Researcher: The target is a MarR family winged helix-turn-helix transcriptional regulator from Altererythrobacter, with this sequence: MKAGADNIPRKTRLRLGSLIHDVSRLRRTVADRAMREYEITWAQGWMLLHLDNHEGEMRQVDLAVILDIGTVALGTQIDRLEERGLVERRADPGDRRSKHLFLTQAGEQKLAEILPAALELDGMMTEGFSAEELAETAAVLQRMKDRLVELDDGQRGS

The starting design is a 64-residue minibinder: SIGERIAKSLEMLIADPRVTDADREELREALRAIEEHLATPTGEVPPSLRKAGIKLIFRVWMKL

Folding the sequences together gives this model.
């Protein structure tokens, strides 16, 4: 570890917040560019992955919660994926007005097609860092995330 | 093929130093099963095995 003194100046802490924002934004930009060849956005790839993982038991509203996006915005994306034959809506056997989301065979094929490229991109973004560096960074980010969840809960009067 | 792409993804995770020994062994078992089917004359990997492979990739990847 080549970090200097353990004392962290205020300017370094403010820069940390800016870096978190920039890394998140740029990661999405780079990932969308890499996915262009597959005619899918990074967000759409995540939707396919979550749908596959939940074996068709997911309602549209449930996916919106998982992805932390508005239900209208998600509905638009699902419409686009359905138009392309990657996703379909099916009626709930017990309630024909409640629709569940499924990957089609073409959707499963698309997901499998993009996975190596997605993993390669992730590897390129972490190239040159040791496993220890990445683990320490992840641990710090996890603790920050936990702290923010606590602050959010406190603001709601949990 | 789809099977080959899943196998490639498994190989990439197996090589990642952040993956735990337990997860790496699970990934190797999945890779062996898929490679066995890829080695047949048809090269077809059963849909259930493809789905299991993708789920395993997702579960391990999200820990990294």
């Amino acid at each position: 570890m080549k970090a200097g003194a353990d004392n962290i100046p205020r300017k370094t802490r403010l820069r940390l917040g800016s870096l978190i924002h920039d890394v998140s934004r740029l990661r999405r930009t780079v990932a969308d560019r890499a996915m262009r060849e597959y005619e899918i956005t990074w967000a759409q790839g995540w939707m396919l992955l979550h749908l596959d993982n939940h074996e068709g038991e997911m309602r549209q509203v449930d996916l919106a919660v998982i992805l932390d996006i508005g239900t209208v915005a998600l509905g638009t994306q699902i419409d686009r994926l359905e138009e392309r034959g990657l996703v379909e809506r099916r009626a709930d056997p017990g309630d024909r007005r409640s629709k569940h989301l499924f990957l089609t065979q073409a959707g499963e094929q698309k997901l499998a097609e993009i996975l190596p490229a997605a993993l390669e991109l992730d590897g390129m973004m972490t190239e040159g860092f040791s496993a220890e560096e990445l683990a320490e960074t992840a641990a710090v980010l996890q603790r920050m995330k936990d702290r923010l969840v606590e602050l959010d809960d406190g603001q709601r009067g949990s | 093929s789809i099977g080959e792409r899943i196998a490639k993804s498994l190989e990439m995770l197996i090589a990642d130093p952040r993956v735990t020994d337990a997860d790496r062994e699970e990934l190797r078992e999945a890779l062996r099963a898929i490679e066995e089917h890829l080695a047949t004359p048809t090269g077809e990997v059963p849909p259930s095995l493809r789905k299991a492979g993708i789920k395993l990739i997702f579960r391990v990847w999200m820990k990294l």

How does it sit?

Modeller: Its first and third helices lie against a mostly helical patch of the target. From helix 1, M12 and L13 meet the target's L119. From helix 3, I54 and I57 rest against the target's L115, F58 against W46, L49 and N53, and W61 against W42, A118, L119 and D122. Every structure and every shift in binding here is computed, not measured.

Researcher: What does D16N do? The binder's D16 is in a loop, with no lasting contact with the target.

Modeller: It comes out ahead in the prediction and becomes the incumbent. N16 makes no lasting contact either. Elsewhere, the binder's R50 gains a salt bridge to the target's E108, while its R5 leaves the target's P116. Shedding a negative charge may suit this acidic surface, but no direct contact explains the gain.

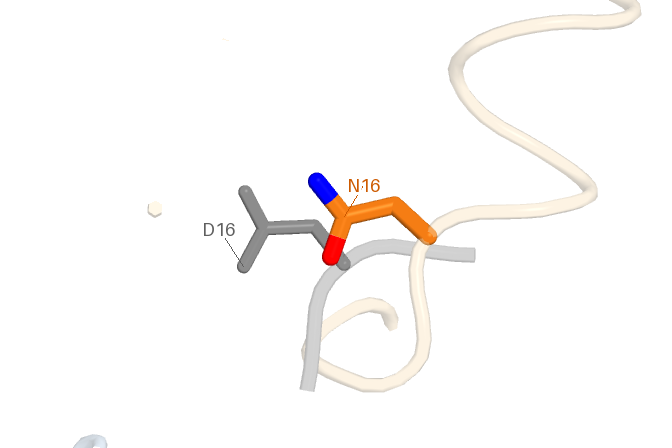
D16N, with no target residue near enough to draw; close-ups show old side chains in gray, new ones in orange and target residues in blue. Each close-up shows one of several predicted models, with close polar atoms joined by dashes; the text goes by what most predictions agree on, which may be fewer bonds.

Researcher: And M12K+K51R? The binder's M12 lies against the target's P116, L119 and E120, while its K51 only grazes D52 and E108.

Modeller: That mutant falls far behind in the prediction. K12 merely brushes P116 and E120, and R51 settles against E108. A charge in place of methionine's nonpolar contact is a plausible cause, though the two edits can't be separated.

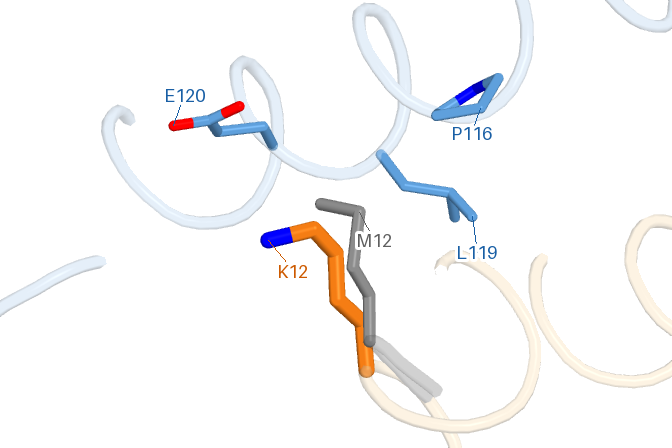
M12K beside the target's P116, L119 and E120.

Researcher: What about S9N? The binder's S9 lightly touches the target's L115, P116 and L119.

Modeller: The prediction puts it far behind. The binder takes a different pose, with N9 just grazing L119. Perhaps there is too little room here for a larger polar group.

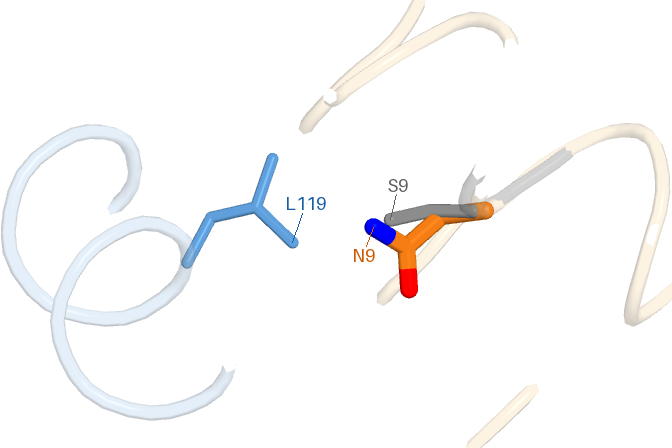
S9N near the target's L119, with the old binder overlaid on the new pose.

Researcher: In the incumbent, the binder's I54 rests against the target's L115. How does I54R fare?

Modeller: It comes out ahead in the prediction, so the incumbent now carries D16N+I54R. R54 forms a salt bridge with the target's D52 and lies along E108. Arginine's long, positively charged side chain can reach these acidic neighbours, which probably outweighs the lost nonpolar contact.

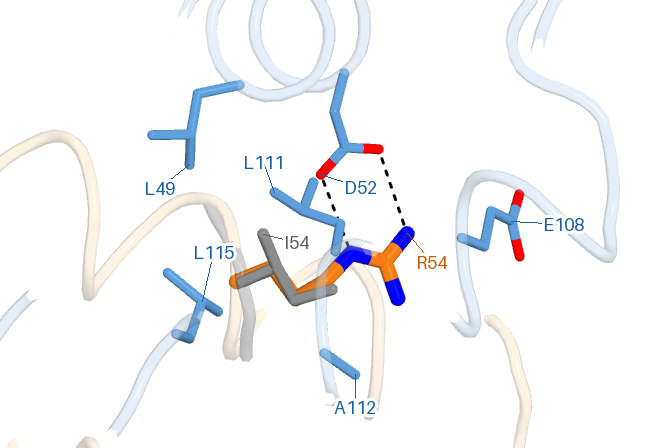
I54R among the target's L49, D52, E108, L111, A112 and L115.

Researcher: Next door, the binder's K55 only brushes the target's N53. What happens with K55A?

Modeller: The prediction has it level, and the incumbent stays. A55 still brushes N53, while the binder's K51 gains a salt bridge and a backbone hydrogen bond with the target's D52. The lysine at 55 seems to contribute little.

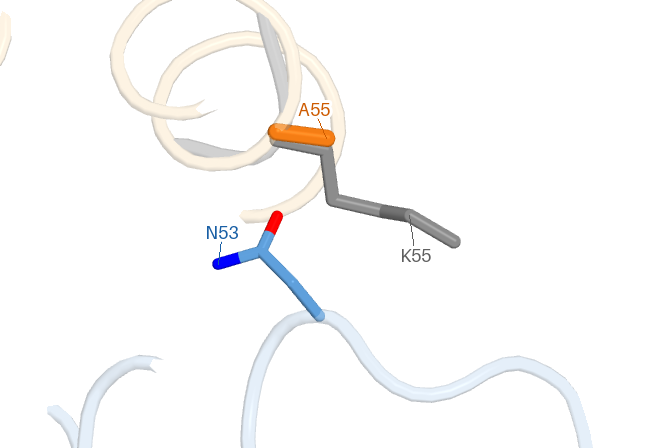
K55A beside the target's N53.

Researcher: And L13A, where the binder's leucine sits against the target's L119?

Modeller: That comes out behind in the prediction. A13 no longer holds any contact. The binder's I57 picks up L119, but its I2 and R18 lose the target's A112 and A131, respectively. Alanine is probably too short to cover this nonpolar spot.

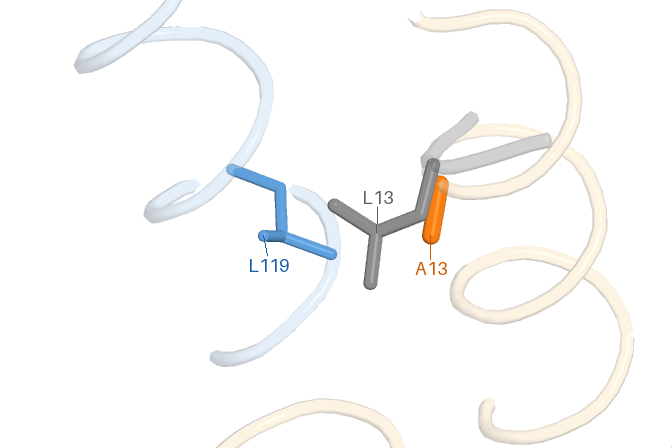
L13A beside the target's L119.

Researcher: The binder's W61 touches the target's W42, A118, L119 and D122, and hydrogen-bonds to D122. What does W61Y do?

Modeller: In the prediction it ends up behind. Y61 keeps touching L119 and D122 but loses W42, A118 and the hydrogen bond, although the binder's R18 gains a salt bridge to D122. Tryptophan's broader ring and its NH donor likely fit here in a way tyrosine can't copy.

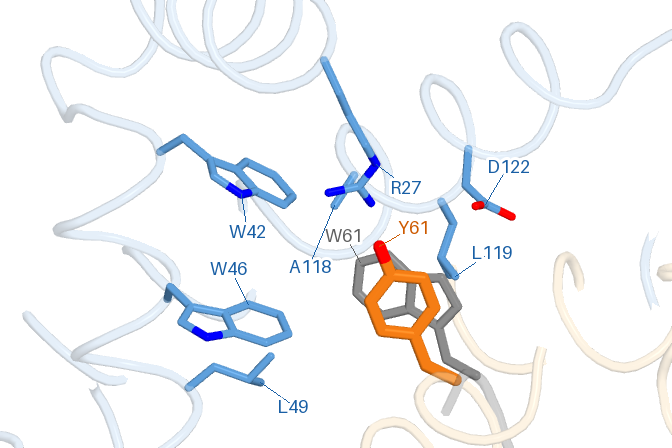
W61Y among the target's R27, W42, W46, L49, A118, L119 and D122.

Researcher: What about K55R, at the binder lysine that grazes the target's N53?

Modeller: It comes out even in the prediction and isn't kept. R55 lies against N53 and hydrogen-bonds to the target's backbone at D52, N53 and H54. Such bonds may simply replace ones with water, for little net gain.

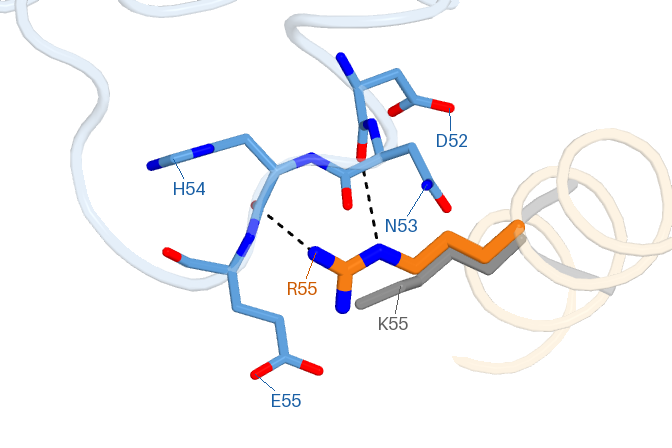
K55R beside the target's D52, N53, H54 and E55.

Researcher: The binder's I57 leans on the target's L115. How does I57Y do?

Modeller: It lands far behind in the prediction. Y57 touches L115 and L119 and hydrogen-bonds to the L115 backbone. However, the binder's I2, K8 and R18 lose the target's A112, P116 and L134, respectively. The bulky ring may wedge the rest of the binder away.

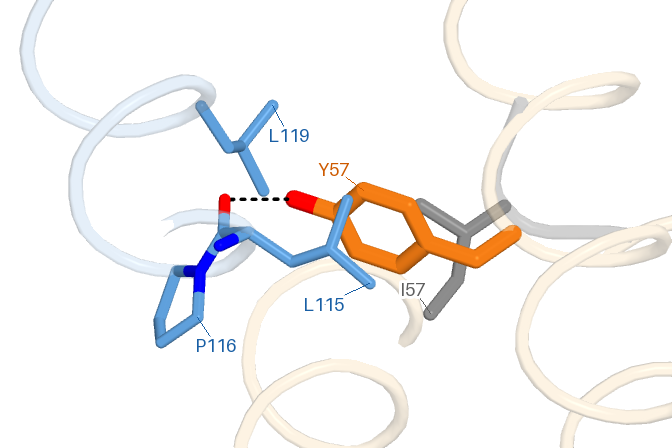
I57Y beside the target's L115, P116 and L119.

Researcher: And R54Y? The binder's R54 has its salt bridge to the target's D52 and lies along E108.

Modeller: This mutant comes out behind in the prediction. Y54 touches D52, E108, L111, A112 and L115 and hydrogen-bonds to the E108 backbone, but the salt bridge is gone. Since arginine also beats isoleucine, charge pairing seems to matter more here than broad contact.

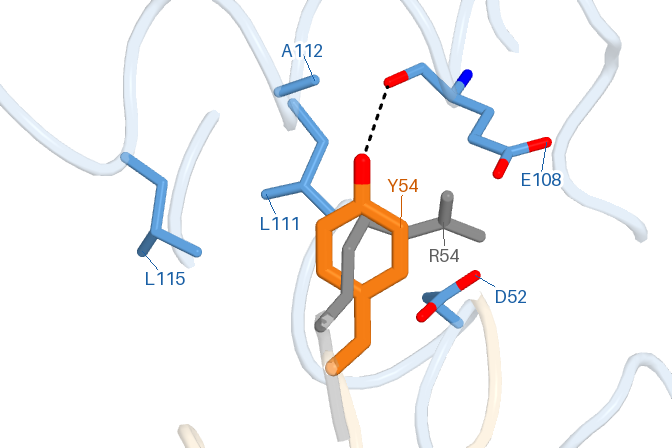
R54Y among the target's D52, E108, L111, A112 and L115.

Researcher: What of I57R+F58M? The binder's I57 meets the target's L115, and its F58 meets L49, H50 and N53.

Modeller: The prediction leaves it far behind. The binder can't be placed with any confidence, so there are no new contacts to describe. Putting a charge against leucine and removing an aromatic ring could each be costly, and neither can be singled out.

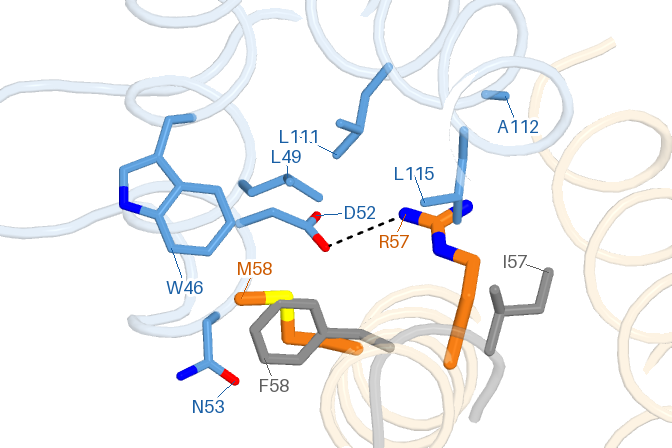
I57R+F58M with the target's W46, L49, D52, N53, L111, A112 and L115.

Researcher: How about E35R+R54Y? The binder's E35, in helix 2, has no regular contact with the target, and its R54 pairs with the target's D52 and touches E108.

Modeller: Together they come out far behind in the prediction. R35 stays off the interface, and Y54 touches D52, E108, L111 and L115 without a salt bridge. The binder's K51 now pairs with D52. R54Y alone costs less, which suggests E35R adds a penalty, though the contacts don't show why.

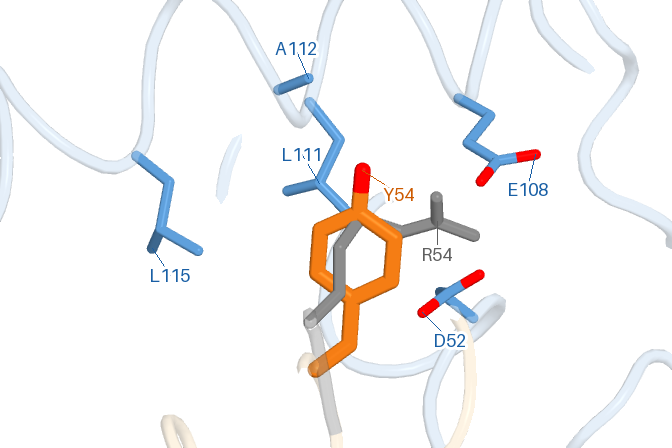
The R54Y edit of this mutant, among the target's D52, E108, L111, A112 and L115.

Researcher: And R5H+K51A? The binder's R5 lies against the target's A112 and E113, and its K51 just reaches D52.

Modeller: They are neither ahead nor behind in the prediction, so the incumbent stands. H5 keeps both contacts, and A51 has no persistent one. Neither positive charge seems essential, unless the effects cancel.

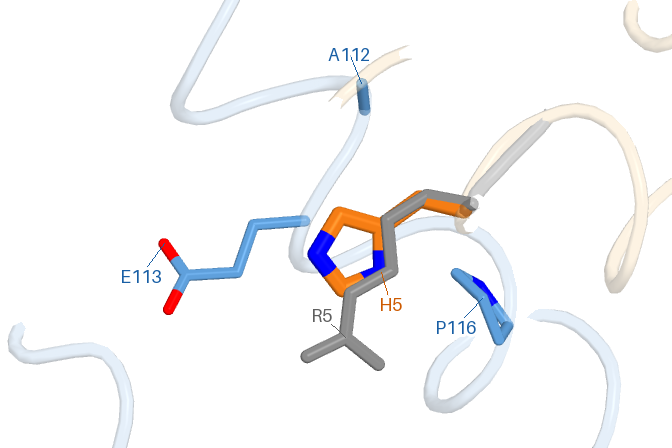
R5H beside the target's A112, E113 and P116.

Researcher: What does M12L do to the binder's methionine against the target's P116, L119 and E120?

Modeller: It draws level in the prediction and isn't carried forward. L12 keeps P116 and E120 but gives up L119, and the binder's K51 gains a salt bridge to the target's D52. Leucine apparently supplies enough nonpolar surface to stand in.

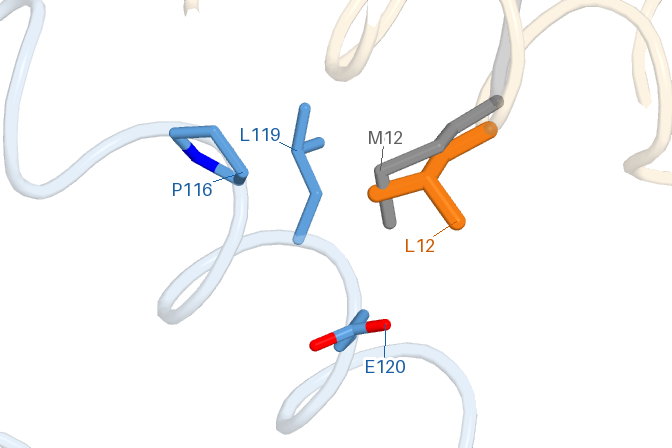
M12L beside the target's P116, L119 and E120.

Researcher: And F58N, where the binder's ring rests against the target's L49, H50 and N53?

Modeller: It comes out far behind in the prediction. N58 still touches L49 and N53, even hydrogen-bonding to N53, but loses H50. A small amide is probably a poor substitute for a large nonpolar ring here.

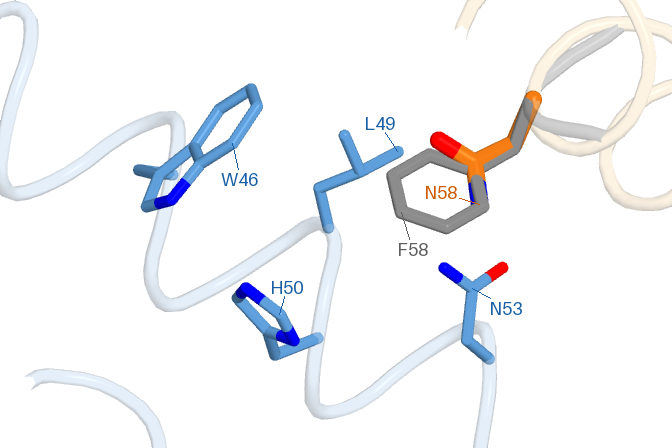
F58N among the target's W46, L49, H50 and N53.

Researcher: What about K55Q, replacing the binder lysine that skims the target's N53?

Modeller: The prediction shows a tie, and the incumbent remains. Q55 hydrogen-bonds to the backbone of the target's D52. With alanine, arginine and glutamine all level, this position looks tolerant.

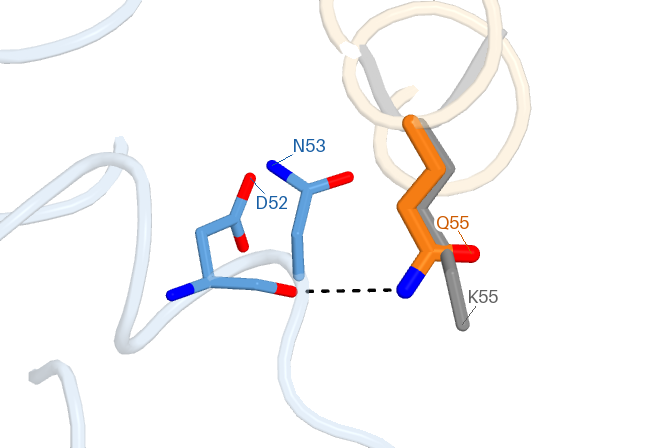
K55Q beside the target's D52 and N53.

Researcher: How does R5Y+T42S fare? The binder's R5 touches the target's A112 and E113, while the binder's T42 is in a loop with no sustained target contact.

Modeller: It comes out ahead in the prediction and becomes the incumbent. Y5 touches the same residues, S42 stays off the interface, and the binder's I2 gains contact with the target's E108. Tyrosine may lie well against that helix, but the contacts explain little, and neither edit can take the credit alone.

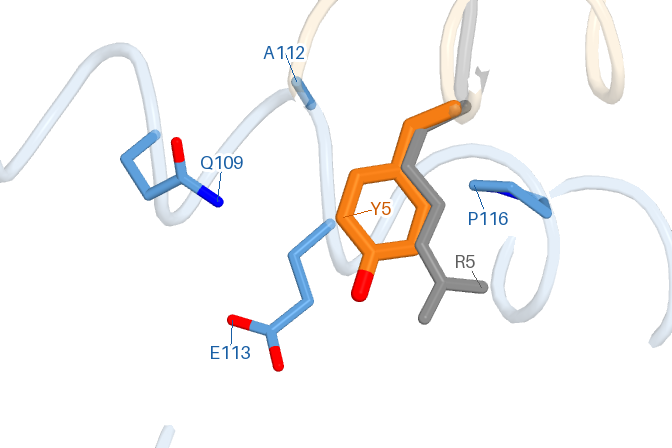
R5Y beside the target's Q109, A112, E113 and P116.

Researcher: Which design is best overall?

Modeller: The one carrying R5Y+D16N+T42S+I54R. It comes out far ahead of the start in the prediction, with a confidently modelled interface. Its sequence is: SIGEYIAKSLEMLIANPRVTDADREELREALRAIEEHLATPSGEVPPSLRKAGRKLIFRVWMKL

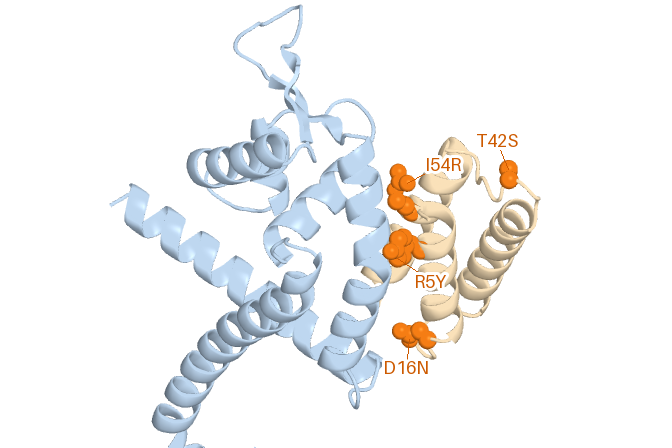
The final complex, with the target in pale blue, the binder in pale orange and side chains that differ from the start as orange spheres.

Researcher: So what does this target want from a binder?

Modeller: The predictions favor a closely fitted nonpolar centre with positive charge beside it. On the binder, that means leucine at 13 and methionine or leucine at 12 near the target's L119, and isoleucine at 57 against L115. They favor phenylalanine at 58 against the target's L49 and N53, and tryptophan at 61 between A118, L119 and D122. Arginine suits binder position 54, where in the final design it pairs with both D52 and E108 of the target.

In the binder's loop, asparagine is preferred to aspartate at 16. Tyrosine at 5 and serine at 42 are supported only as a pair, and position 55 accepts varied side chains.

The predictions disfavor shrinking binder residues 13, 58 or 61, enlarging 9 or 57, and trading the charge at 54 for a ring. Charges at 12 or 57, and arginine at 35, are suspect, though each appears only alongside another edit. Extra hydrogen bonds alone are no reason to expect tighter binding.